# Editing a nanobody against a Myb-like domain

The target was a Myb-like domain-containing protein from the Pentapetalae group of flowering plants, and the binder was a nanobody (VHH). Both chains are numbered sequentially, without an antibody numbering scheme.

Target sequence: MKNSQRTGVRQYNKSEFPRLRWTPELHDHFVEVVERLGGKYRATPKRILQMMSVKGLKISHVKSHLQANSKE

Starting nanobody: QVQLQESGGGSVQPGGSLTLSCAASGYTSGIVRTGWFRQAPGKENEGVAAIYRRGGITTYADSVKGRFTISRDNAKDTVYLRMNSLKPEDTAIYYCASGVWNPSTRRDRKYWGQGTQVTVSS

The site on the target was mostly helical. One stretch presented the acidic Asp28, Glu32 and Glu35 alongside Pro24, His27, His29, Val31 and Arg36. Another supplied His65, Ala68 and Asn69, while Trp22, Thr23 and Glu72 lay in loops.

All structures and changes in binding described here were predicted by computer, and none was measured experimentally. Each trial made two edits to the nanobody and was compared with the current lead, initially the starting design.

## Trial 1: R53Y and T59N

The CDR2 edits R53Y and T59N were disfavored by the calculation. Arg53 had formed a salt bridge with target Asp28, and Thr59 had rested against target Glu35. Neutral tyrosine could not reproduce that charge pairing, a plausible cost, although the variant could not be placed reliably enough to reveal new contacts.

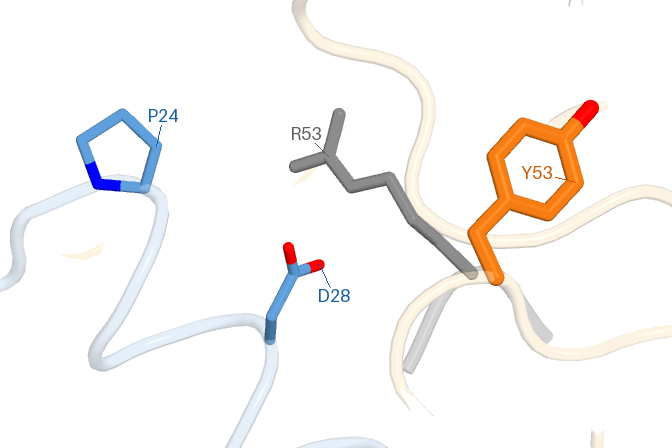
R53Y near target Pro24 and Asp28, with the variant laid onto the earlier pose (in all close-ups, old side chains are gray, new ones orange and target residues blue). Only one of the repeated predictions is pictured each time, with dashes for its possible hydrogen bonds; a bond that most other predictions lack is treated as absent in the text.

## Trial 2: R54K and D108G

The calculation disfavored R54K in CDR2 with D108G in CDR3. Arg54 had lain against target Asp28, His29 and Glu32, hydrogen-bonding to the histidine and forming a salt bridge with the glutamate. Asp108 had hydrogen-bonded to target His27 and, through a backbone interaction, to Asn69. No dependable pose emerged, but lysine lacks arginine's broad guanidinium group and glycine has no side chain, so either edit may have removed support.

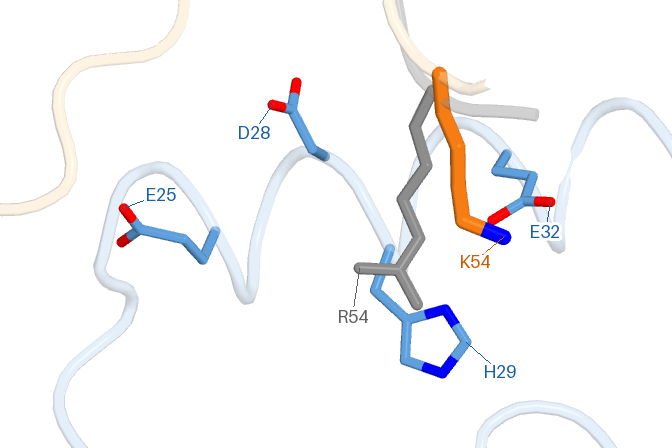
R54K near target Asp28, His29 and Glu32, with the variant superimposed on the earlier pose.

## Trial 3: Y52D and T59V

Y52D and T59V, both in CDR2, were also disfavored, leaving the binding mode uncertain. Tyr52 had covered target Val31 and Glu35 and hydrogen-bonded to the latter. Aspartate would put a negative charge beside that glutamate, while valine would deprive neighboring binder position 59 of its hydroxyl.

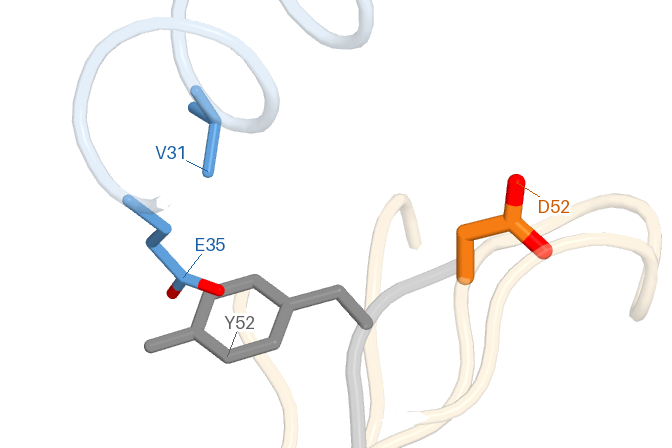
Y52D with target Val31 and Glu35.

## Trial 4: R53H and R107L

Pairing R53H with the CDR3 edit R107L gave a design that the calculation disfavored and could not position with confidence. Histidine, short and mostly neutral, was probably a poor substitute in the salt bridge to target Asp28. Arg107 had only grazed target Ala68 and Asn69, so its contacts offered little explanation.

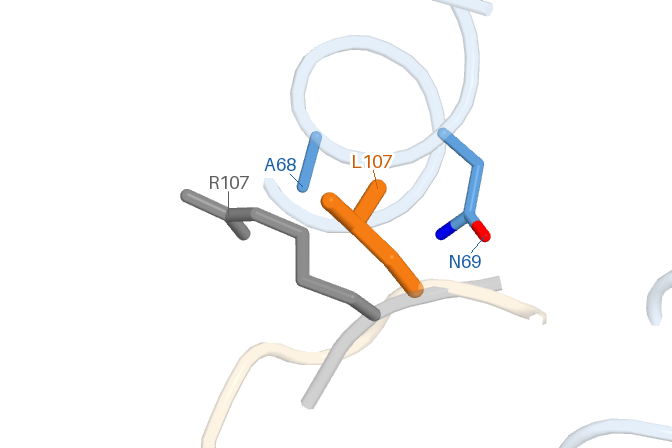
R107L beside target Ala68 and Asn69.

## Trial 5: Y52R and T59H

Y52R with T59H was neither favored nor disfavored, and the current lead was retained. In a shifted pose, Arg52 replaced the tyrosine's contacts with salt bridges to target Asp28 and Glu35 and packing against Glu32. His59 found no consistent partner.

Elsewhere, binder Arg53 switched its salt bridge from target Asp28 to Glu25, Val32 moved from target His27 to Pro24, and Arg54 lost its packing on Asp28. A positive charge appeared to suit this acidic surface, but the gains and losses may have cancelled.

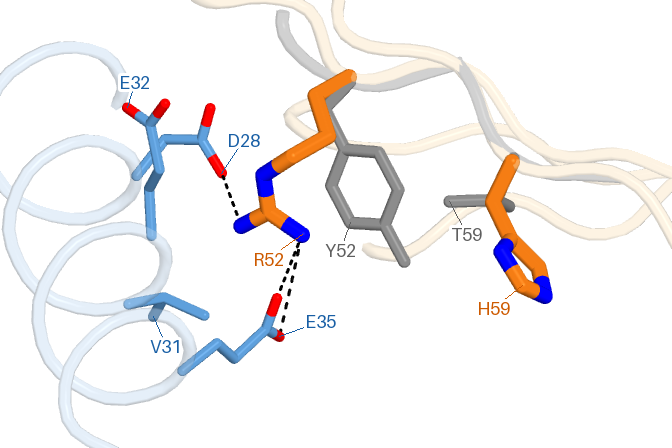
Y52R and T59H near target Asp28, Val31, Glu32 and Glu35, with the old binder laid onto the new pose.

## Trial 6: Y52G and R53G

The double glycine replacement Y52G and R53G was disfavored. It removed the side chains that had met target Val31, Glu35 and Asp28, and may also have loosened CDR2. No convincing complex was predicted.

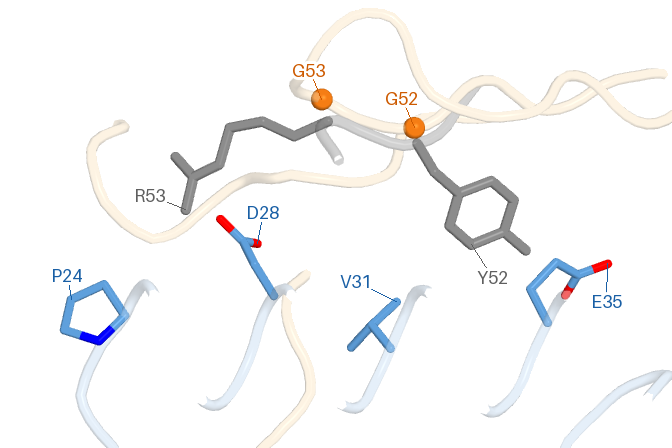
Y52G and R53G near target Asp28, Val31 and Glu35, with the variant placed on the earlier pose.

## Trial 7: V32I and R54K

Though chemically conservative, V32I in CDR1 and R54K were together disfavored by the calculation. Val32 had sat against target His27 and Asp28, where an extra carbon might have caused crowding. The pose was unresolved, but a second setback with Lys54 suggested that charge alone might not replace the arginine.

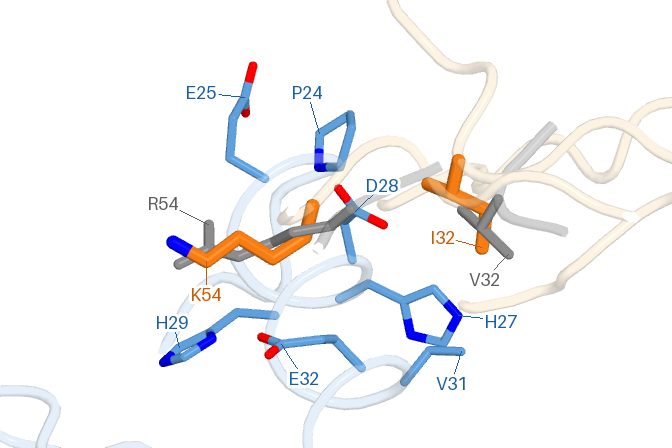
V32I and R54K with target His27, Asp28, His29 and Glu32.

## Trial 8: R54T and R107L

The calculation disfavored R54T combined with R107L and settled on no clear arrangement. Threonine lacked both the reach and the charge with which Arg54 had engaged target His29 and Glu32. This seemed a likelier cause than losing the marginal contacts of Arg107, though the two were not separated.

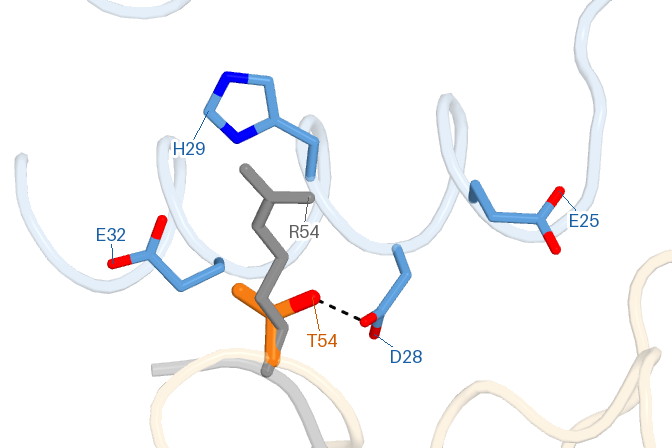
R54T near target Asp28, His29 and Glu32.

## Trial 9: W101Q and R106G

In CDR3, W101Q and R106G were disfavored. Trp101 had packed against target Trp22, Pro24, His27 and His65 and hydrogen-bonded to the Trp22 backbone, whereas Arg106 had merely brushed Asn69. The variant's position was uncertain, but flexible, polar glutamine would hardly replace an indole among these rings.

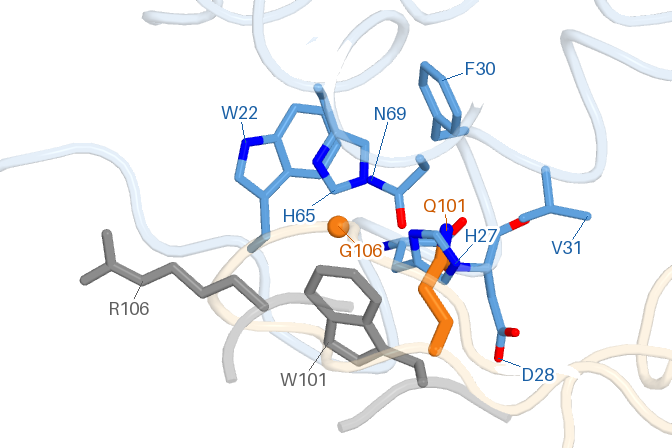
W101Q and R106G near target Trp22, His27, His65 and Asn69, with the variant overlaid on the earlier pose.

## Trial 10: R54T and R106S

R54T, now accompanied by R106S, was again disfavored and lacked a reliable pose. Since Arg106 had been peripheral, the loss of the salt bridge from Arg54 to target Glu32 remained the more plausible explanation.

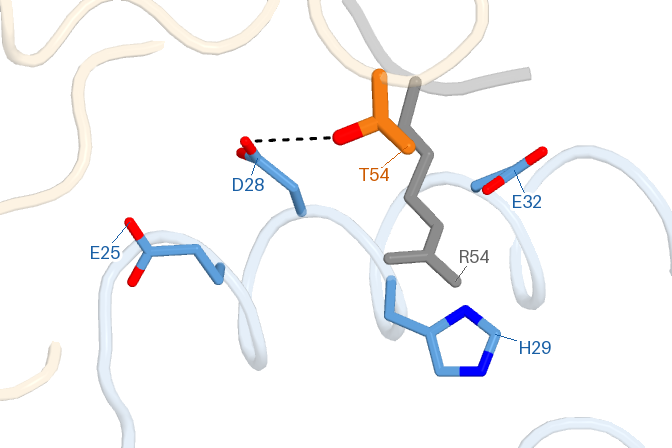
R54T with target Glu25, Asp28, His29 and Glu32.

## Trial 11: R53Q and G55F

The CDR2 pair R53Q and G55F was disfavored by the calculation, with no trustworthy placement. Glutamine offered no charge to target Asp28. Gly55 had made a backbone hydrogen bond with target Arg36, and a bulky ring there may have distorted the loop or obstructed that approach.

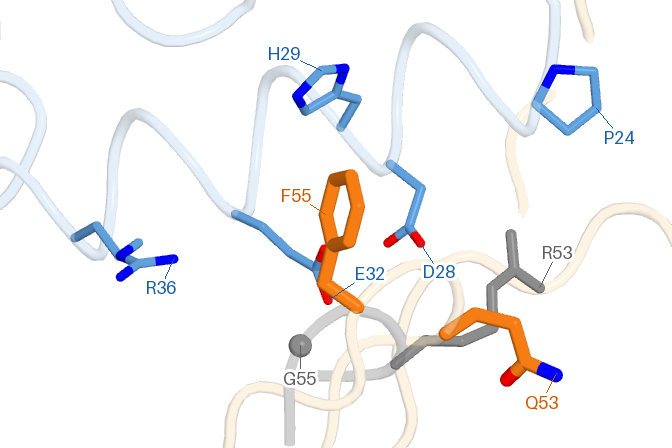
R53Q and G55F near target Asp28, Glu32 and Arg36.

## Trial 12: I57T and R107W

I57T in CDR2 with R107W was disfavored as well. Ile57 had lain across target Glu32, Glu35 and Arg36, whose side-chain carbons can support nonpolar packing. Smaller, polar threonine may have covered them less well, and tryptophan added bulk at the edge of the site. Without a credible pose, neither explanation could be checked.

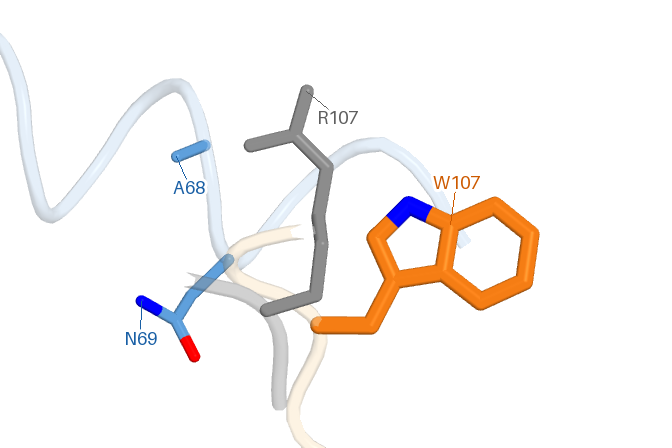
R107W beside target Ala68 and Asn69.

## Trial 13: T59S and D108I

The calculation disfavored T59S with D108I, and their contacts could not be established. Serine removed a methyl group next to target Glu35. Isoleucine brought a branched, nonpolar side chain to the polar surroundings of target His27 and Asn69, where Asp108 had made hydrogen bonds.

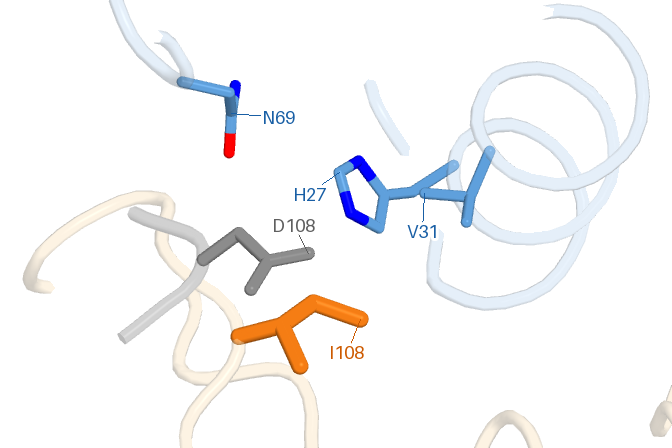
D108I near target His27, Val31 and Asn69.

## Trial 14: W101F and D108Y

Two aromatic replacements, W101F and D108Y, produced a disfavored variant with an ill-defined pose. Phenylalanine offered the cluster around target Trp22 a smaller ring and no hydrogen-bond donor. Tyrosine may have been too large for the space Asp108 had occupied by target His27 and Asn69.

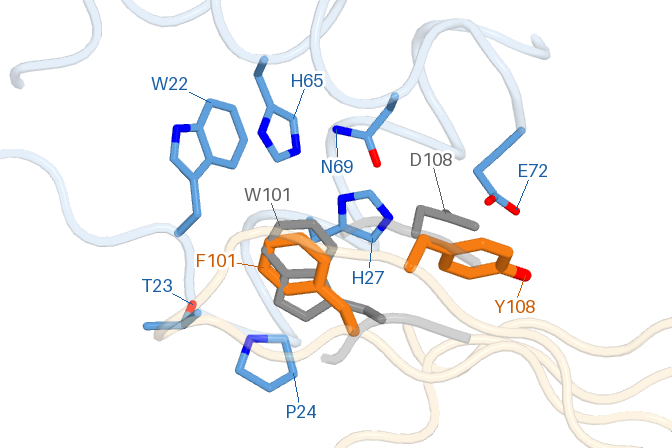
W101F and D108Y near target Trp22, Pro24, His27, His65 and Asn69.

## Trial 15: I57F and D108S

I57F with D108S was strongly favored by the calculation, and the variant became the current lead. Phe57 packed against the same target residues as isoleucine, Glu32, Glu35 and Arg36, perhaps covering them more fully. Ser108 gave up the aspartate's contacts with target His27 and hydrogen-bonded to Asn69.

Binder Trp101 exchanged its hydrogen bond to the target Trp22 backbone for one to Asn69 and gained contact with Thr23. Arg54 lost its hydrogen bond to target His29 and its packing on Glu32. A small, neutral hydroxyl at position 108 may have let CDR3 settle better, but neither edit could be credited alone.

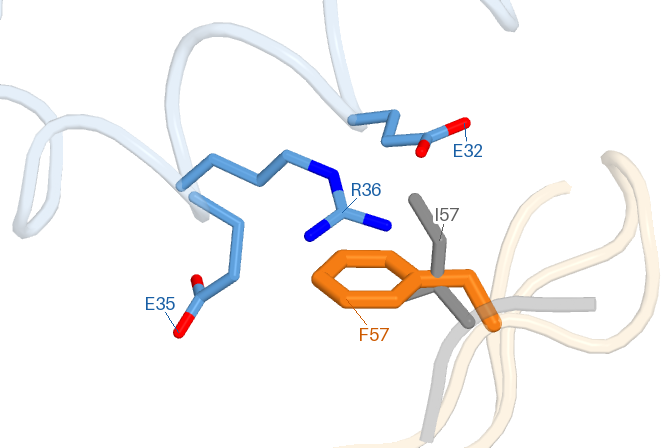
I57F against target Glu32, Glu35 and Arg36, with the old binder laid onto the new pose.

## Trial 16: R33Y and Y52P

R33Y in CDR1 with Y52P was strongly disfavored relative to the current lead, and no firm pose was found. In that lead, Arg33 had formed a salt bridge with target Glu72, while Tyr52 still met Val31 and Glu35. The edits removed a positive charge near acidic residues and introduced a proline that may have strained the backbone of CDR2.

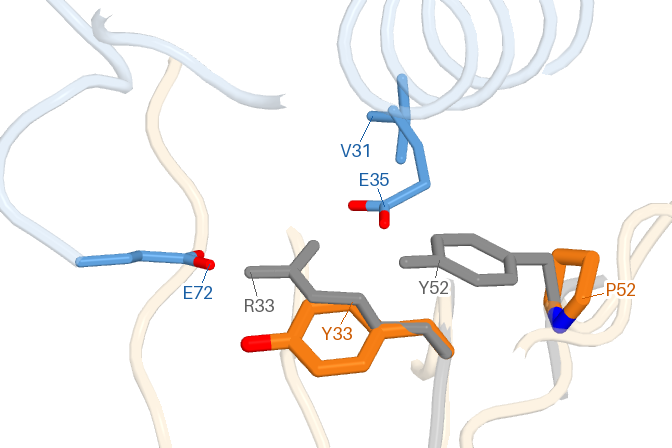
R33Y and Y52P near target Val31, Glu35 and Glu72, with the variant laid onto the earlier pose.

## Trial 17: R33K and Y52V

The calculation favored R33K with Y52V, and both edits were kept. Lys33 left target Glu72, packing on Val31 and forming a salt bridge with Glu35. Val52 lost the tyrosine's hydrogen bond but packed against target Val31, Glu32 and Glu35. The smaller residue may have opened room for the lysine, although neither edit was tried alone.

Binder Thr59 gained a hydrogen bond to Glu35, Arg54 regained its packing on Glu32, and Ser108 added a backbone hydrogen bond with Asn69. Binder Val32 lost contact with target His27, as did Phe57 with Glu32.

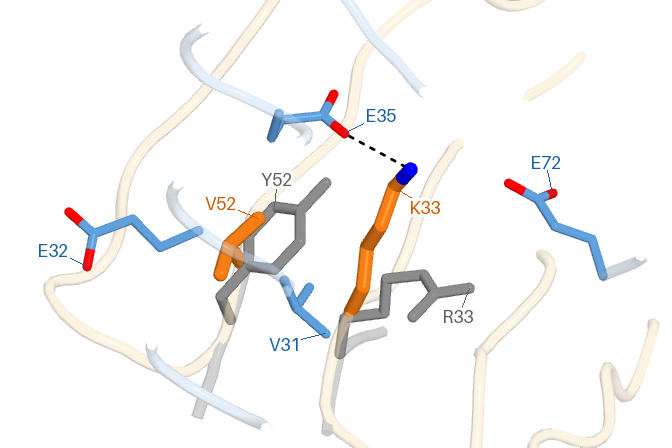
R33K and Y52V with target Val31, Glu32, Glu35 and Glu72.

## The resulting design

The best design carried R33K, Y52V, I57F and D108S. It was strongly favored over the starting nanobody, although its predicted interface was only moderately confident.

Final sequence: QVQLQESGGGSVQPGGSLTLSCAASGYTSGIVKTGWFRQAPGKENEGVAAIVRRGGFTTYADSVKGRFTISRDNAKDTVYLRMNSLKPEDTAIYYCASGVWNPSTRRSRKYWGQGTQVTVSS

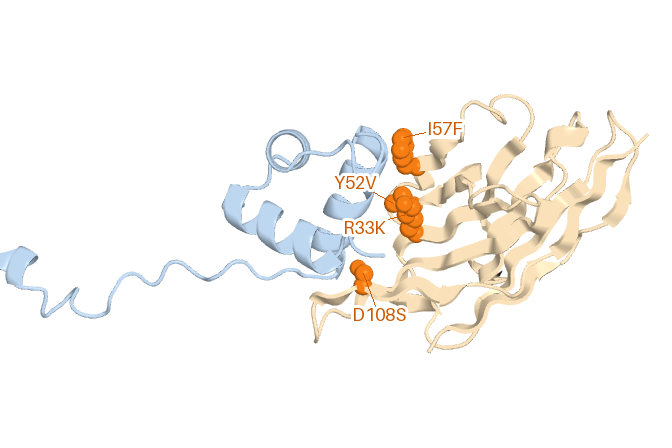
The final complex, with the target in pale blue, the binder in pale orange and side chains that differ from the start as orange spheres.

## What the predictions favor at this site

The predictions favored long, positive side chains facing the target's acidic helix: Arg53 at Asp28, Arg54 at Glu32 and Lys33 at Glu35, assisted by the Thr59 hydroxyl. Nonpolar packing accompanied these charges, with binder Val32 and Val52 on target Val31, and Phe57 across Glu35 and Arg36. In CDR3, the preferred arrangement placed the large Trp101 ring among target Trp22, Pro24, His27 and His65, Pro103 against Pro24, and a small polar Ser108 at Asn69.

Because edits came in pairs, the cautions remain inferences. The predictions argued against replacing Arg53, Arg54 or Trp101, against aspartate, glycine or proline at position 52, and against bulk at 55 or threonine at 57. Position 108 fared poorly with glycine or large side chains, and no variant altering the peripheral Arg106 or Arg107 improved predicted binding.